The target is a helix-turn-helix protein from Thiocapsa, or possibly one domain of it.

Target sequence: MEKTRSHEIGSRIREARTRHGWTLDELSLCTDRAITPSRLANYEHGIRRPGIEEAEALADAFGDVSAAWILTLDEERRSDAGSCLTSI

The site centres on the target's helical residues Pro37, Ser38, Arg39, Ala41, Asn42 and His45. Around them lie His7, Leu24 and Asp25, also in helices, and the loop residues Thr23, Arg33, Thr36, Ile47 and Arg48. The binder is a 91-residue miniprotein that meets this surface with its third and fourth helices.

Starting binder: SEYLEILEFIIRELKEILKMYQQGDKEEYLKKLRELRRFLEEEVEQMEDEEHKNAIKVIIQQLRFMEGEEDPEEYFEDLFEFIEYYIEELQ

Modelled complex:
């Protein structure tokens, strides 16, 4: 499988999700179901690229990365507000 | 290969199920979704290749989510993308 920008984006999403110990369904719930588990699976496999709004929703859910980092526009991870599960 | 045959079977079944959904045959498409999922749950246990098993497990999980969704339309789109991607990888 060729390494593409979409695969790197997917790898970063998977990295952030597994760091939180979340399933795809739990991540979907943390986006207030704005992004389905099926769509997240396709993002993580590099099959579909998230748009700006989806990257922002993911960053808000994770709380420890930015949308720019998710989209490979920034190399530094950063923590914003706490993640969905830690803020509950 | 057996994996390719399974992926092609899933595509054909999902196309028929989508038609049932579009026709408003709600009980029928849900019945067919459950049947497809149960079939794949049995098939995945017979598979030896871990990457192939993992792909089938993703499909199984998405089918489970679809059974609980009021509007499964996005899942059909995403599943077709997923399966066609892996069929292309085999060719």
């Amino acid at each position: 499988m060729e390494k593409t920008r979409s695969h790197e984006i997917g790898s970063r999403i998977r990295e952030a999700r597994t760091r939180h110990g979340w399933t795809l369904d739990e991540l979907s719930l943390c986006t207030d179901r704005a992004i389905t588990p099926s769509r997240l699976a396709n993002y993580e496999h590099g099959i579909r690229r998230p748009g700006i709004e989806e990257a922002e929703a993911l960053a808000d859910a994770f709380g420890d990365v930015s949308a720019a980092w998710i989209l490979t526009l920034d190399e530094e991870r950063r923590s914003d507000a706490g993640s969905c599960l830690t803020s509950i | 290969s057996e994996y390719l045959e399974i992926l092609e079977f899933i595509i054909r079944e999902l196309k028929e199920i989508l038609k049932m959904y579009q026709q408003g045959d709600k009980e029928e498409y849900l019945k067919k979704l459950r049947e497809l999922r149960r079939f794949l749950e049995e098939e995945v246990e017979q598979m030896e290749d871990e990457e192939h098993k993992n792909a089938i497990k993703v499909i199984i999980q998405q089918l489970r989510f679809m059974e609980g969704e009021e509007d499964p339309e996005e899942y059909f789109e995403d599943l077709f993308e997923f399966i066609e991607y892996y069929i292309e990888e085999l060719q």

Nothing here rests on a binding measurement, and every structure and outcome is a computed prediction. Each design is made from the best one so far, called the template, and is compared with it.

## Arginine at position 69

Against the template, the design with arginine in place of Glu69 is predicted to lose heavily on affinity. The binder's glutamate sits in a loop and has no lasting contact with the target. Arginine brings a positive charge close to the target's Arg33, and the salt bridge from binder Glu77 to target Arg39 disappears. Repulsion is a plausible cause, and the mutation is dropped.

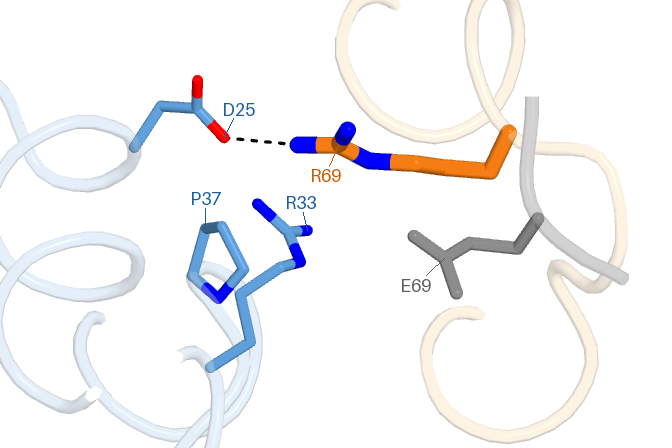
Arginine (orange) in place of Glu69 (gray), with the target's Asp25, Arg33 and Pro37 (blue). Here and below, any dashes link polar atoms that lie close in one sampled model; the description keeps to bonds found in a majority of the models.

## Threonine at position 58

Binding-wise, the design with threonine in place of Val58 is predicted to be improved. Both side chains, on the binder's third helix, only graze the target's Ala41 and His45. Threonine keeps valine's branched shape but exchanges a methyl for a hydroxyl, which may suit a histidine neighbour, although the contacts show no clear reason for the gain. Thr58 enters the template.

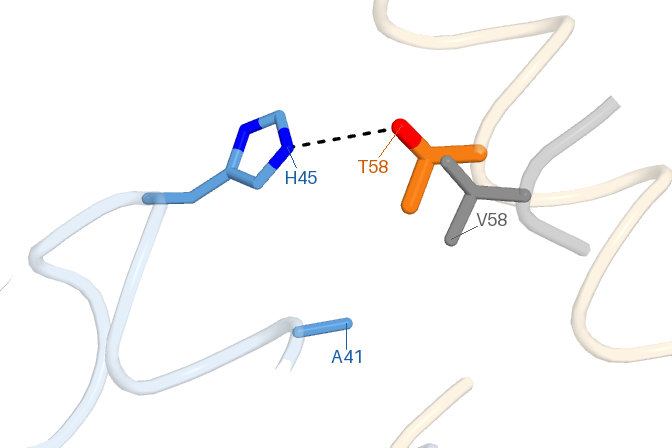
Threonine in place of Val58, beside the target's Ala41 and His45.

## Tryptophan at position 77

Per the model, tryptophan in place of Glu77 probably lowers affinity for the target. The glutamate, on the binder's fourth helix, forms a salt bridge with the target's Arg39. An indole ring can stack against arginine, but this one finds no stable partner, so a charge pair is given up for nothing. Glu77 stays.

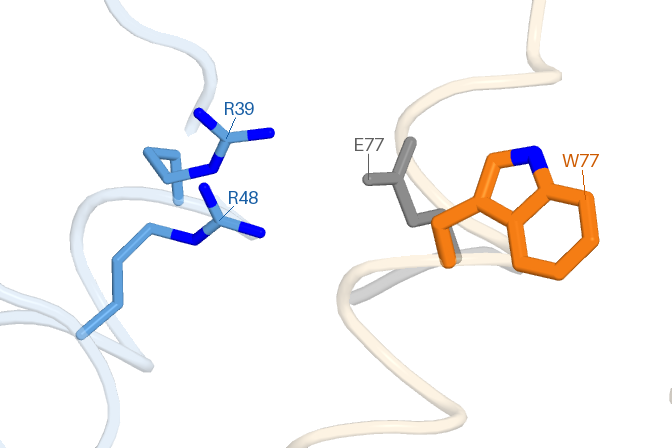
Tryptophan in place of Glu77, with the target's Arg39 and Arg48.

## Lysine at position 74

With lysine in place of Glu74, the design is expected to lose to the template on affinity. From the fourth helix, the glutamate lies against the target's Thr36 and Arg39, hydrogen-bonding to the first and forming a salt bridge with the second. Lysine retains only the packing on Thr36, and its positive charge is probably unwelcome near the arginine. The mutation is set aside.

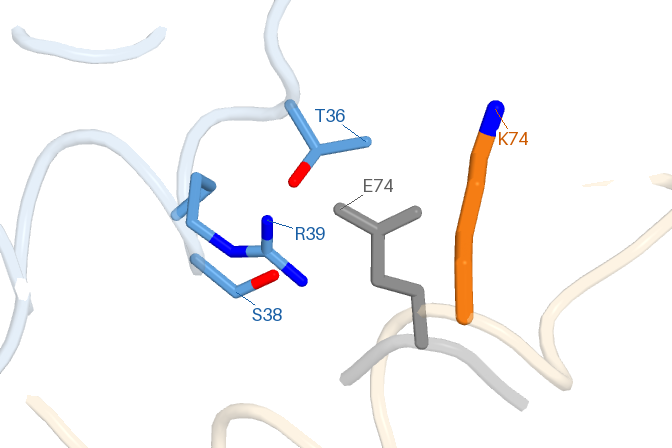
Lysine in place of Glu74, with the target's Thr36, Ser38 and Arg39.

## Arginine at position 86

Predicted binding is severely impaired by arginine in place of Tyr86. Either residue, late in the binder's fourth helix, hydrogen-bonds to the target's His45, but with arginine the binder's Phe82 no longer rests on target Asn42. A hydrogen bond alone is evidently not enough. The tyrosine ring may support the neighbouring packing in a way that a flexible, charged chain cannot, and it is retained.

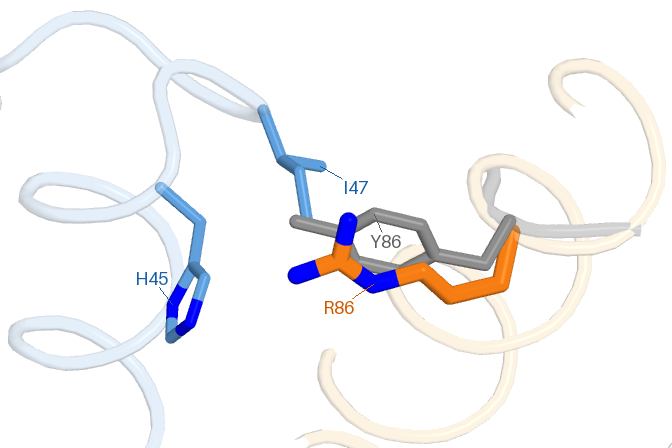
Arginine in place of Tyr86, near the target's His45 and Ile47.

## Leucine at 75 and threonine at 86

Per the model, leucine in place of Tyr75 together with threonine in place of Tyr86 probably lowers affinity a great deal. On the fourth helix, Tyr75 packs against the target's Ser38, which leucine scarcely reaches, and threonine loses the hydrogen bond to target His45. The binder shifts, parting its Glu74 from target Thr36 and its Phe82 from target Asn42. Both replacements may be too short, but their effects cannot be separated. Neither is kept.

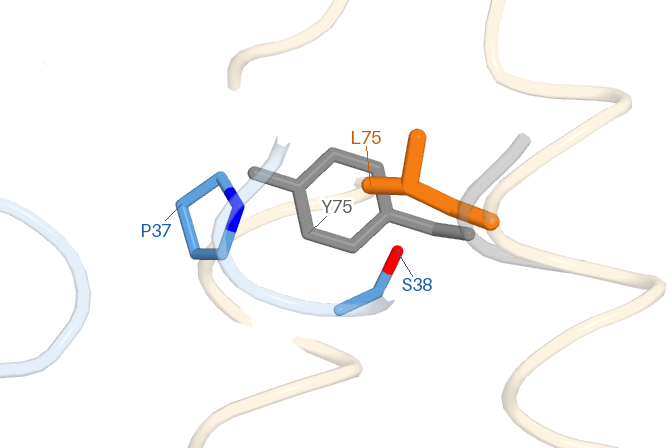
Leucine in place of Tyr75, with the target's Pro37 and Ser38.

## Tryptophan at position 78

Against the template, the design with tryptophan in place of Asp78 is predicted to lose badly on affinity. This fourth-helix aspartate nestles against the target's Ser38 and Arg39. It hydrogen-bonds to the serine and to the arginine's backbone, and pairs with the arginine's charge, while its own backbone bonds to target Asn42. With tryptophan, no reliable binding arrangement emerges. A bulky, neutral ring seems unable to replace a compact carboxylate here, and Asp78 remains.

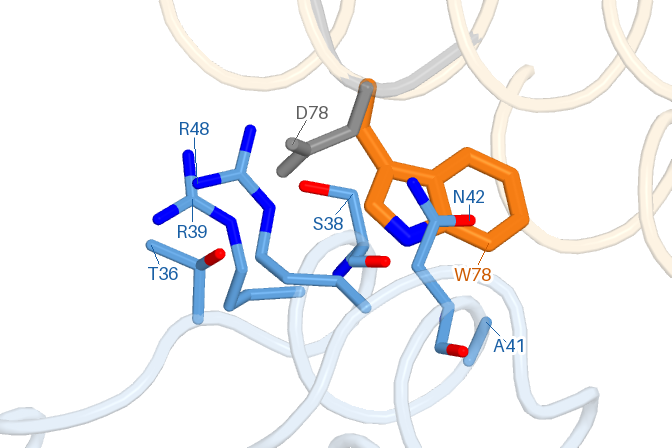
Tryptophan in place of Asp78, laid onto the template's pose, with the target's Ser38, Arg39 and Asn42.

## Glutamine at position 74

Binding-wise, the design with glutamine in place of Glu74 is modelled as improved. Like lysine, glutamine still packs on the target's Thr36 while giving up the hydrogen bond to it and the contacts with target Arg39. Those losses therefore cannot by themselves explain the lysine result, nor do the contacts explain this gain. Perhaps a neutral amide avoids both repelling Arg39 and crowding the binder's own Glu77 and Asp78 with more negative charge. Gln74 joins Thr58 in the template.

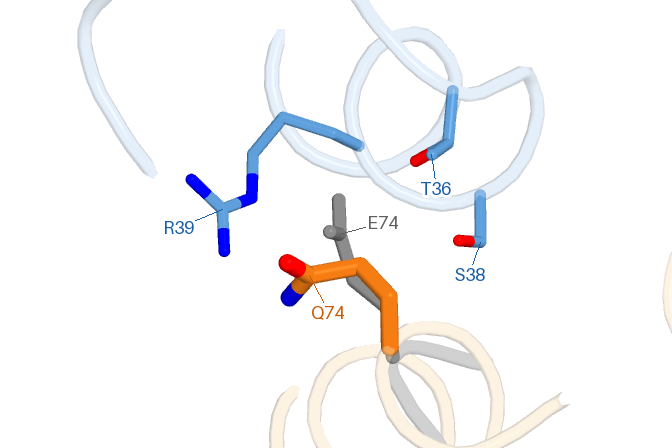
Glutamine in place of Glu74, with the target's Thr36, Ser38 and Arg39.

## Isoleucine at position 85

The model suggests that isoleucine in place of Tyr85 sharply lowers affinity for the target. The tyrosine, on the binder's fourth helix, packs against the target's Ile47 and hydrogen-bonds to its His7. Isoleucine preserves the hydrophobic contact but has neither the reach nor the polar tip for the histidine, which probably accounts for the loss. Tyr85 stays.

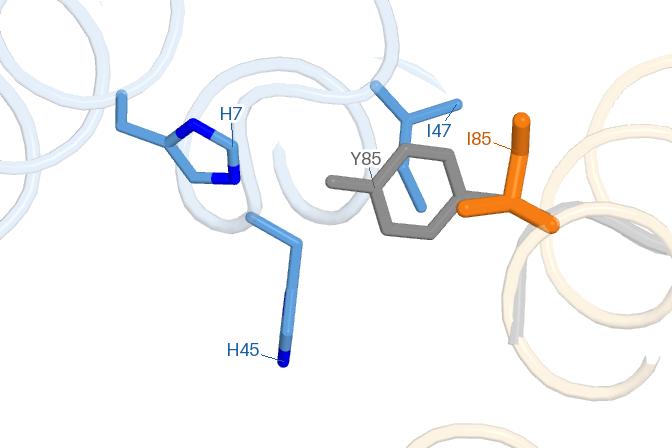
Isoleucine in place of Tyr85, with the target's His7, His45 and Ile47.

## Aspartate at position 62

Against the template, the design with aspartate in place of Gln62 loses on predicted affinity. From the third helix, the glutamine lies against the target's Ser38 and hydrogen-bonds to its backbone. Aspartate does both and adds a bond to the serine side chain, but the binder moves.

The binder's Thr58 now meets target Pro37 and Ser38, and its Gln61 meets target Asp25. In exchange, binder Phe65 leaves Asp25, Tyr75 leaves Ser38, and Asp78 loses its hydrogen bond to that serine. The shorter side chain seems to gain its bond at its neighbours' expense, and it is not adopted.

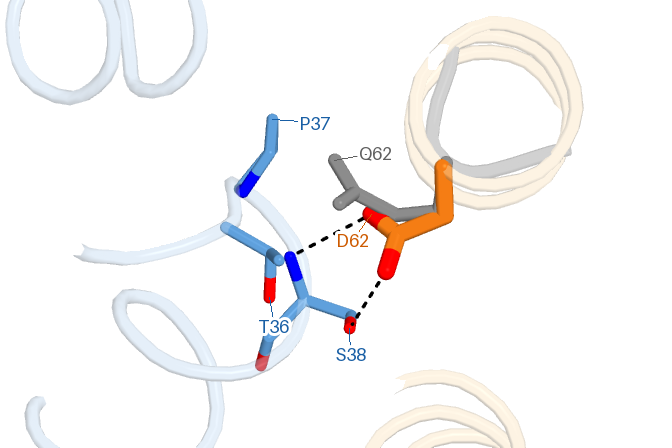
Aspartate in place of Gln62, with the old binder laid onto the new pose beside the target's Thr36, Pro37 and Ser38.

## Asparagine at position 78

Binding-wise, the design with asparagine in place of Asp78 is predicted to be greatly impaired. Asparagine is almost the same size as aspartate, yet, as with tryptophan, no dependable pose is found, so bulk cannot be the whole problem. The inference is that the target's Ser38 and Arg39 call for a carboxylate, which supplies both a negative charge and strong hydrogen-bond acceptors. The template keeps Asp78.

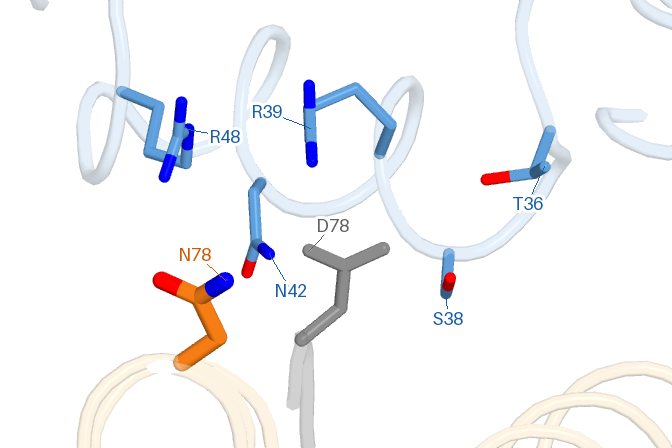
Asparagine in place of Asp78, with the target's Ser38, Arg39 and Asn42.

## Tyrosine at 65 and leucine at 72

Per the model, tyrosine in place of Phe65 together with leucine in place of Pro72 probably boosts affinity for the target. On the third helix, tyrosine keeps the phenylalanine's packing against the target's Asp25 and Pro37 and adds a hydrogen bond to the Asp25 backbone. Position 72, early in the fourth helix, has no persistent target contact with either residue, though replacing proline could affect the helix itself. The new bond is an attractive explanation, but neither mutation is tested alone. Both pass into the template.

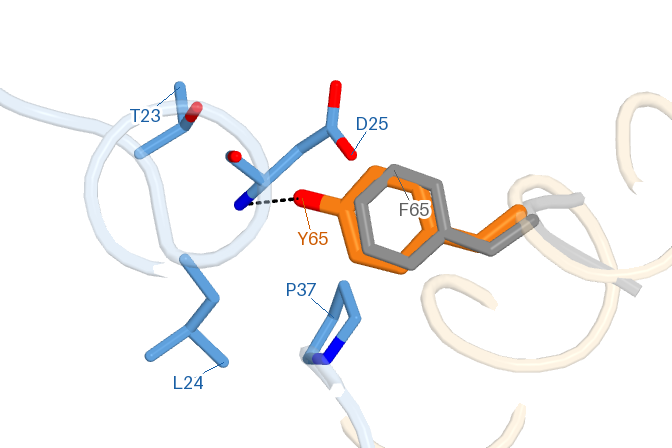
Tyrosine in place of Phe65, with the target's Thr23, Leu24, Asp25 and Pro37.

## Leucine at 65 and glutamate at 75

With leucine in place of Tyr65 and glutamate in place of Tyr75, the design is expected to fall far behind the template on affinity. Leucine gives up the target's Asp25 and lies against its Arg33 and Pro37. Glutamate abandons Tyr75's packing on target Pro37 and Ser38 and only brushes Thr36.

The binder shifts and picks up contacts through Thr58, Gln61 and Gln62, but its Gln74 leaves target Thr36. It also loses the Asp78 bond to target Ser38 and a bond that Thr58 makes to target His45 in this template. The two rings may help seat the binder, though their shares are unknown. Both tyrosines stay.

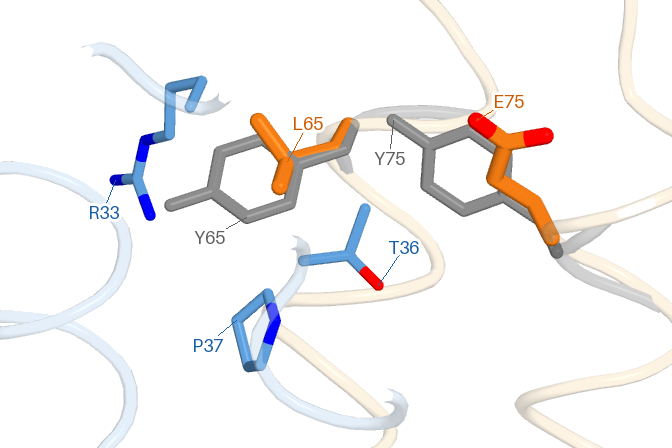
Leucine in place of Tyr65 and glutamate in place of Tyr75, with the old binder laid onto the new pose beside the target's Arg33, Thr36 and Pro37.

## Aspartate at position 62 in the newer template

Predicted binding is impaired when aspartate is put in place of Gln62 in the template that carries Tyr65 and Leu72. The extra hydrogen bond to the target's Ser38 forms again, and the binder shifts to make the same new contacts through Thr58 and Gln61. This time binder Thr58 loses its bond to target His45, Tyr65 its packing on Asp25, and Gln74 its packing on Thr36. The repetition suggests that glutamine better fits the spacing here, and it is kept.

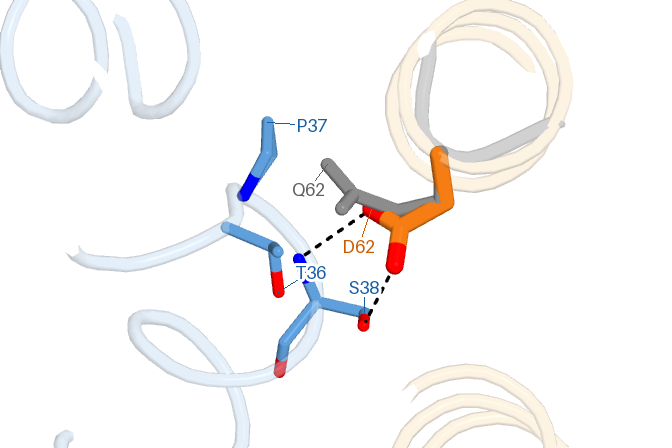
Aspartate in place of Gln62, with the old binder laid onto the new pose next to the target's Thr36, Pro37 and Ser38.

## Histidine at position 86

Per the model, histidine in place of Tyr86 probably lowers affinity for the target. The hydrogen bond to the target's His45 is lost, and the smaller ring makes only glancing contact with His45 and Ile47. Taken with the arginine result, this suggests that the position needs both a ring and a polar group that reaches far enough. Tyrosine offers both and remains.

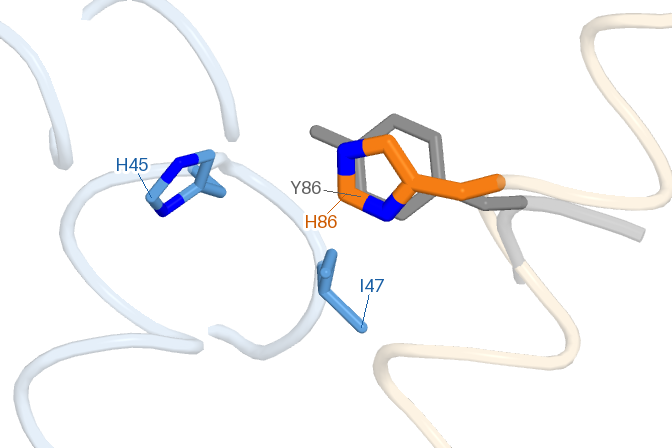
Histidine in place of Tyr86, with the target's His45 and Ile47.

## Leucine at position 81

Against the template, the design with leucine in place of Glu81 is predicted to lose by a wide margin on affinity. This fourth-helix glutamate hydrogen-bonds to the target's Asn42, packs against Ile47 and forms a salt bridge with Arg48. Leucine hardly meets any of them. The binder shifts, and its Thr58 and Gln62 trade their hydrogen bonds for other contacts, while Tyr65 stops packing on target Asp25. Despite the nearby isoleucine, this spot appears to need a polar, acidic partner, so Glu81 stays.

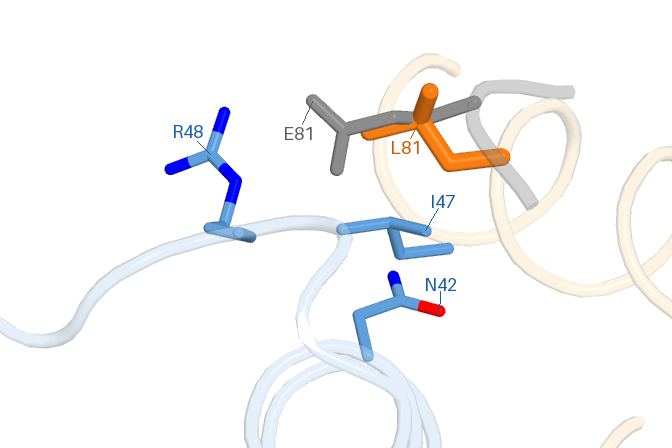
Leucine in place of Glu81, with the target's Asn42, Ile47 and Arg48.

## Methionine at 61 and isoleucine at 65

Binding-wise, the design with methionine in place of Gln61 and isoleucine in place of Tyr65 is modelled as severely impaired. Neither residue at position 61, on the third helix, holds a contact with the target. Isoleucine still packs on target Pro37 but loses both the packing and the backbone hydrogen bond at Asp25. That is the visible damage, although the methionine may also contribute. Both mutations are discarded.

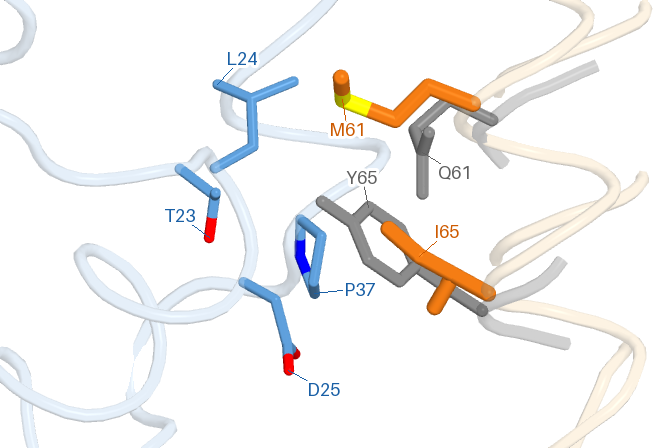
Isoleucine in place of Tyr65 and methionine in place of Gln61, with the target's Thr23, Leu24, Asp25 and Pro37.

## Isoleucine at 65 and histidine at 86

The model suggests that isoleucine in place of Tyr65 with histidine in place of Tyr86 greatly lowers affinity. Isoleucine leaves the target's Asp25 and rests on its Arg33 and Pro37, while histidine only skims target His45. The binder shifts, gaining contacts through Thr58, Gln61 and Gln62 but losing the Thr58 bond to His45 and the packing of Gln74 on target Thr36 and Tyr75 on target Ser38. Histidine alone costs less, so the isoleucine probably adds harm of its own. The template stands.

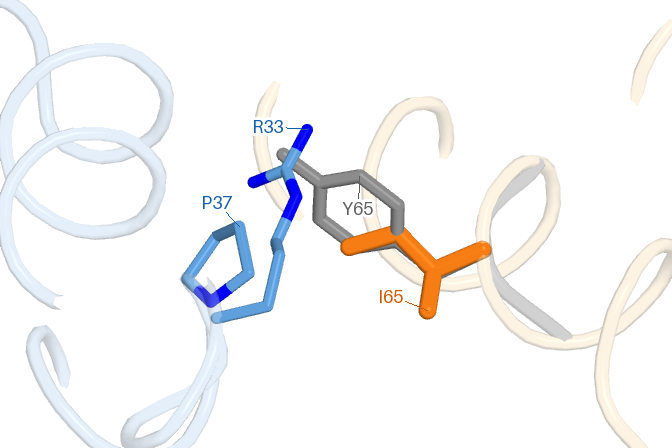
Isoleucine in place of Tyr65, with the old binder laid onto the new pose beside the target's Arg33 and Pro37.

## Lysine at position 34

Against the template, the design with lysine in place of Arg34 roughly ties on predicted affinity. The position lies on the binder's second helix, and neither side chain engages the target. Exchanging one positive residue for another away from the interface would be expected to matter little. Arg34 is left in place.

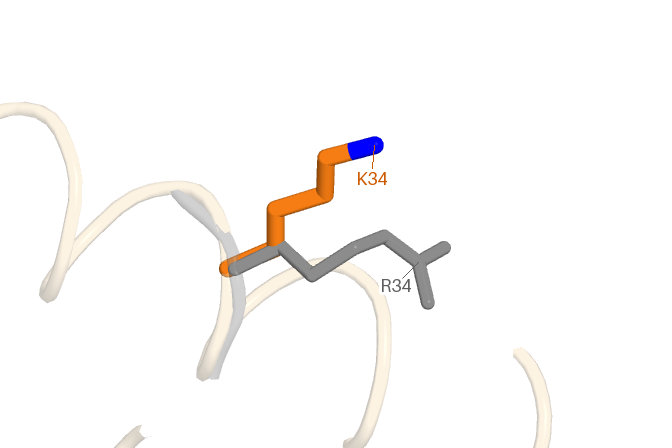
Lysine in place of Arg34, with no target residue near enough to be drawn.

## The resulting binder

The best design carries threonine in place of Val58, tyrosine in place of Phe65, leucine in place of Pro72 and glutamine in place of Glu74. It is predicted to bind far better than the starting binder, and its interface is modelled with confidence.

Final binder: SEYLEILEFIIRELKEILKMYQQGDKEEYLKKLRELRRFLEEEVEQMEDEEHKNAIKTIIQQLRYMEGEEDLEQYFEDLFEFIEYYIEELQ

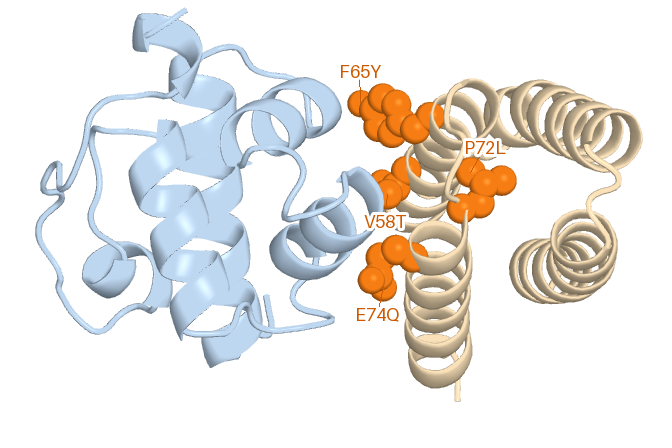
The whole final complex, with the target in pale blue, the binder in pale orange and the side chains that differ from the start as orange spheres.

## What the target asks of a binder

The predictions favor two acidic anchors on the binder's fourth helix: Asp78 against the target's Ser38 and Arg39, and Glu81 against its Asn42, Ile47 and Arg48. Glutamate is also preferred to tryptophan at 77. An acid is not best everywhere, however, since neutral glutamine is favored at 74, beside target Thr36, and at 62, beside target Ser38.

Around these anchors, the predictions favor aromatic rings, most with a hydroxyl tip. The binder's Tyr85 reaches target His7, and its Tyr86 reaches target His45, which in the final model also bonds to the small, polar Thr58. Binder Tyr65 spans target Asp25 and Pro37, and Tyr75 covers Pro37 and Ser38, although these two tyrosines are tested only in paired mutations. Binder Phe82, never varied, lies against target Asn42, His45 and Ile47.

The changes to avoid, on these predictions, are positive charge at 69, 74 or 86, loss of the carboxylate at 78 or 81, and smaller side chains in place of the interface tyrosines. An added hydrogen bond is also a poor trade when it displaces the binder and undoes contacts elsewhere.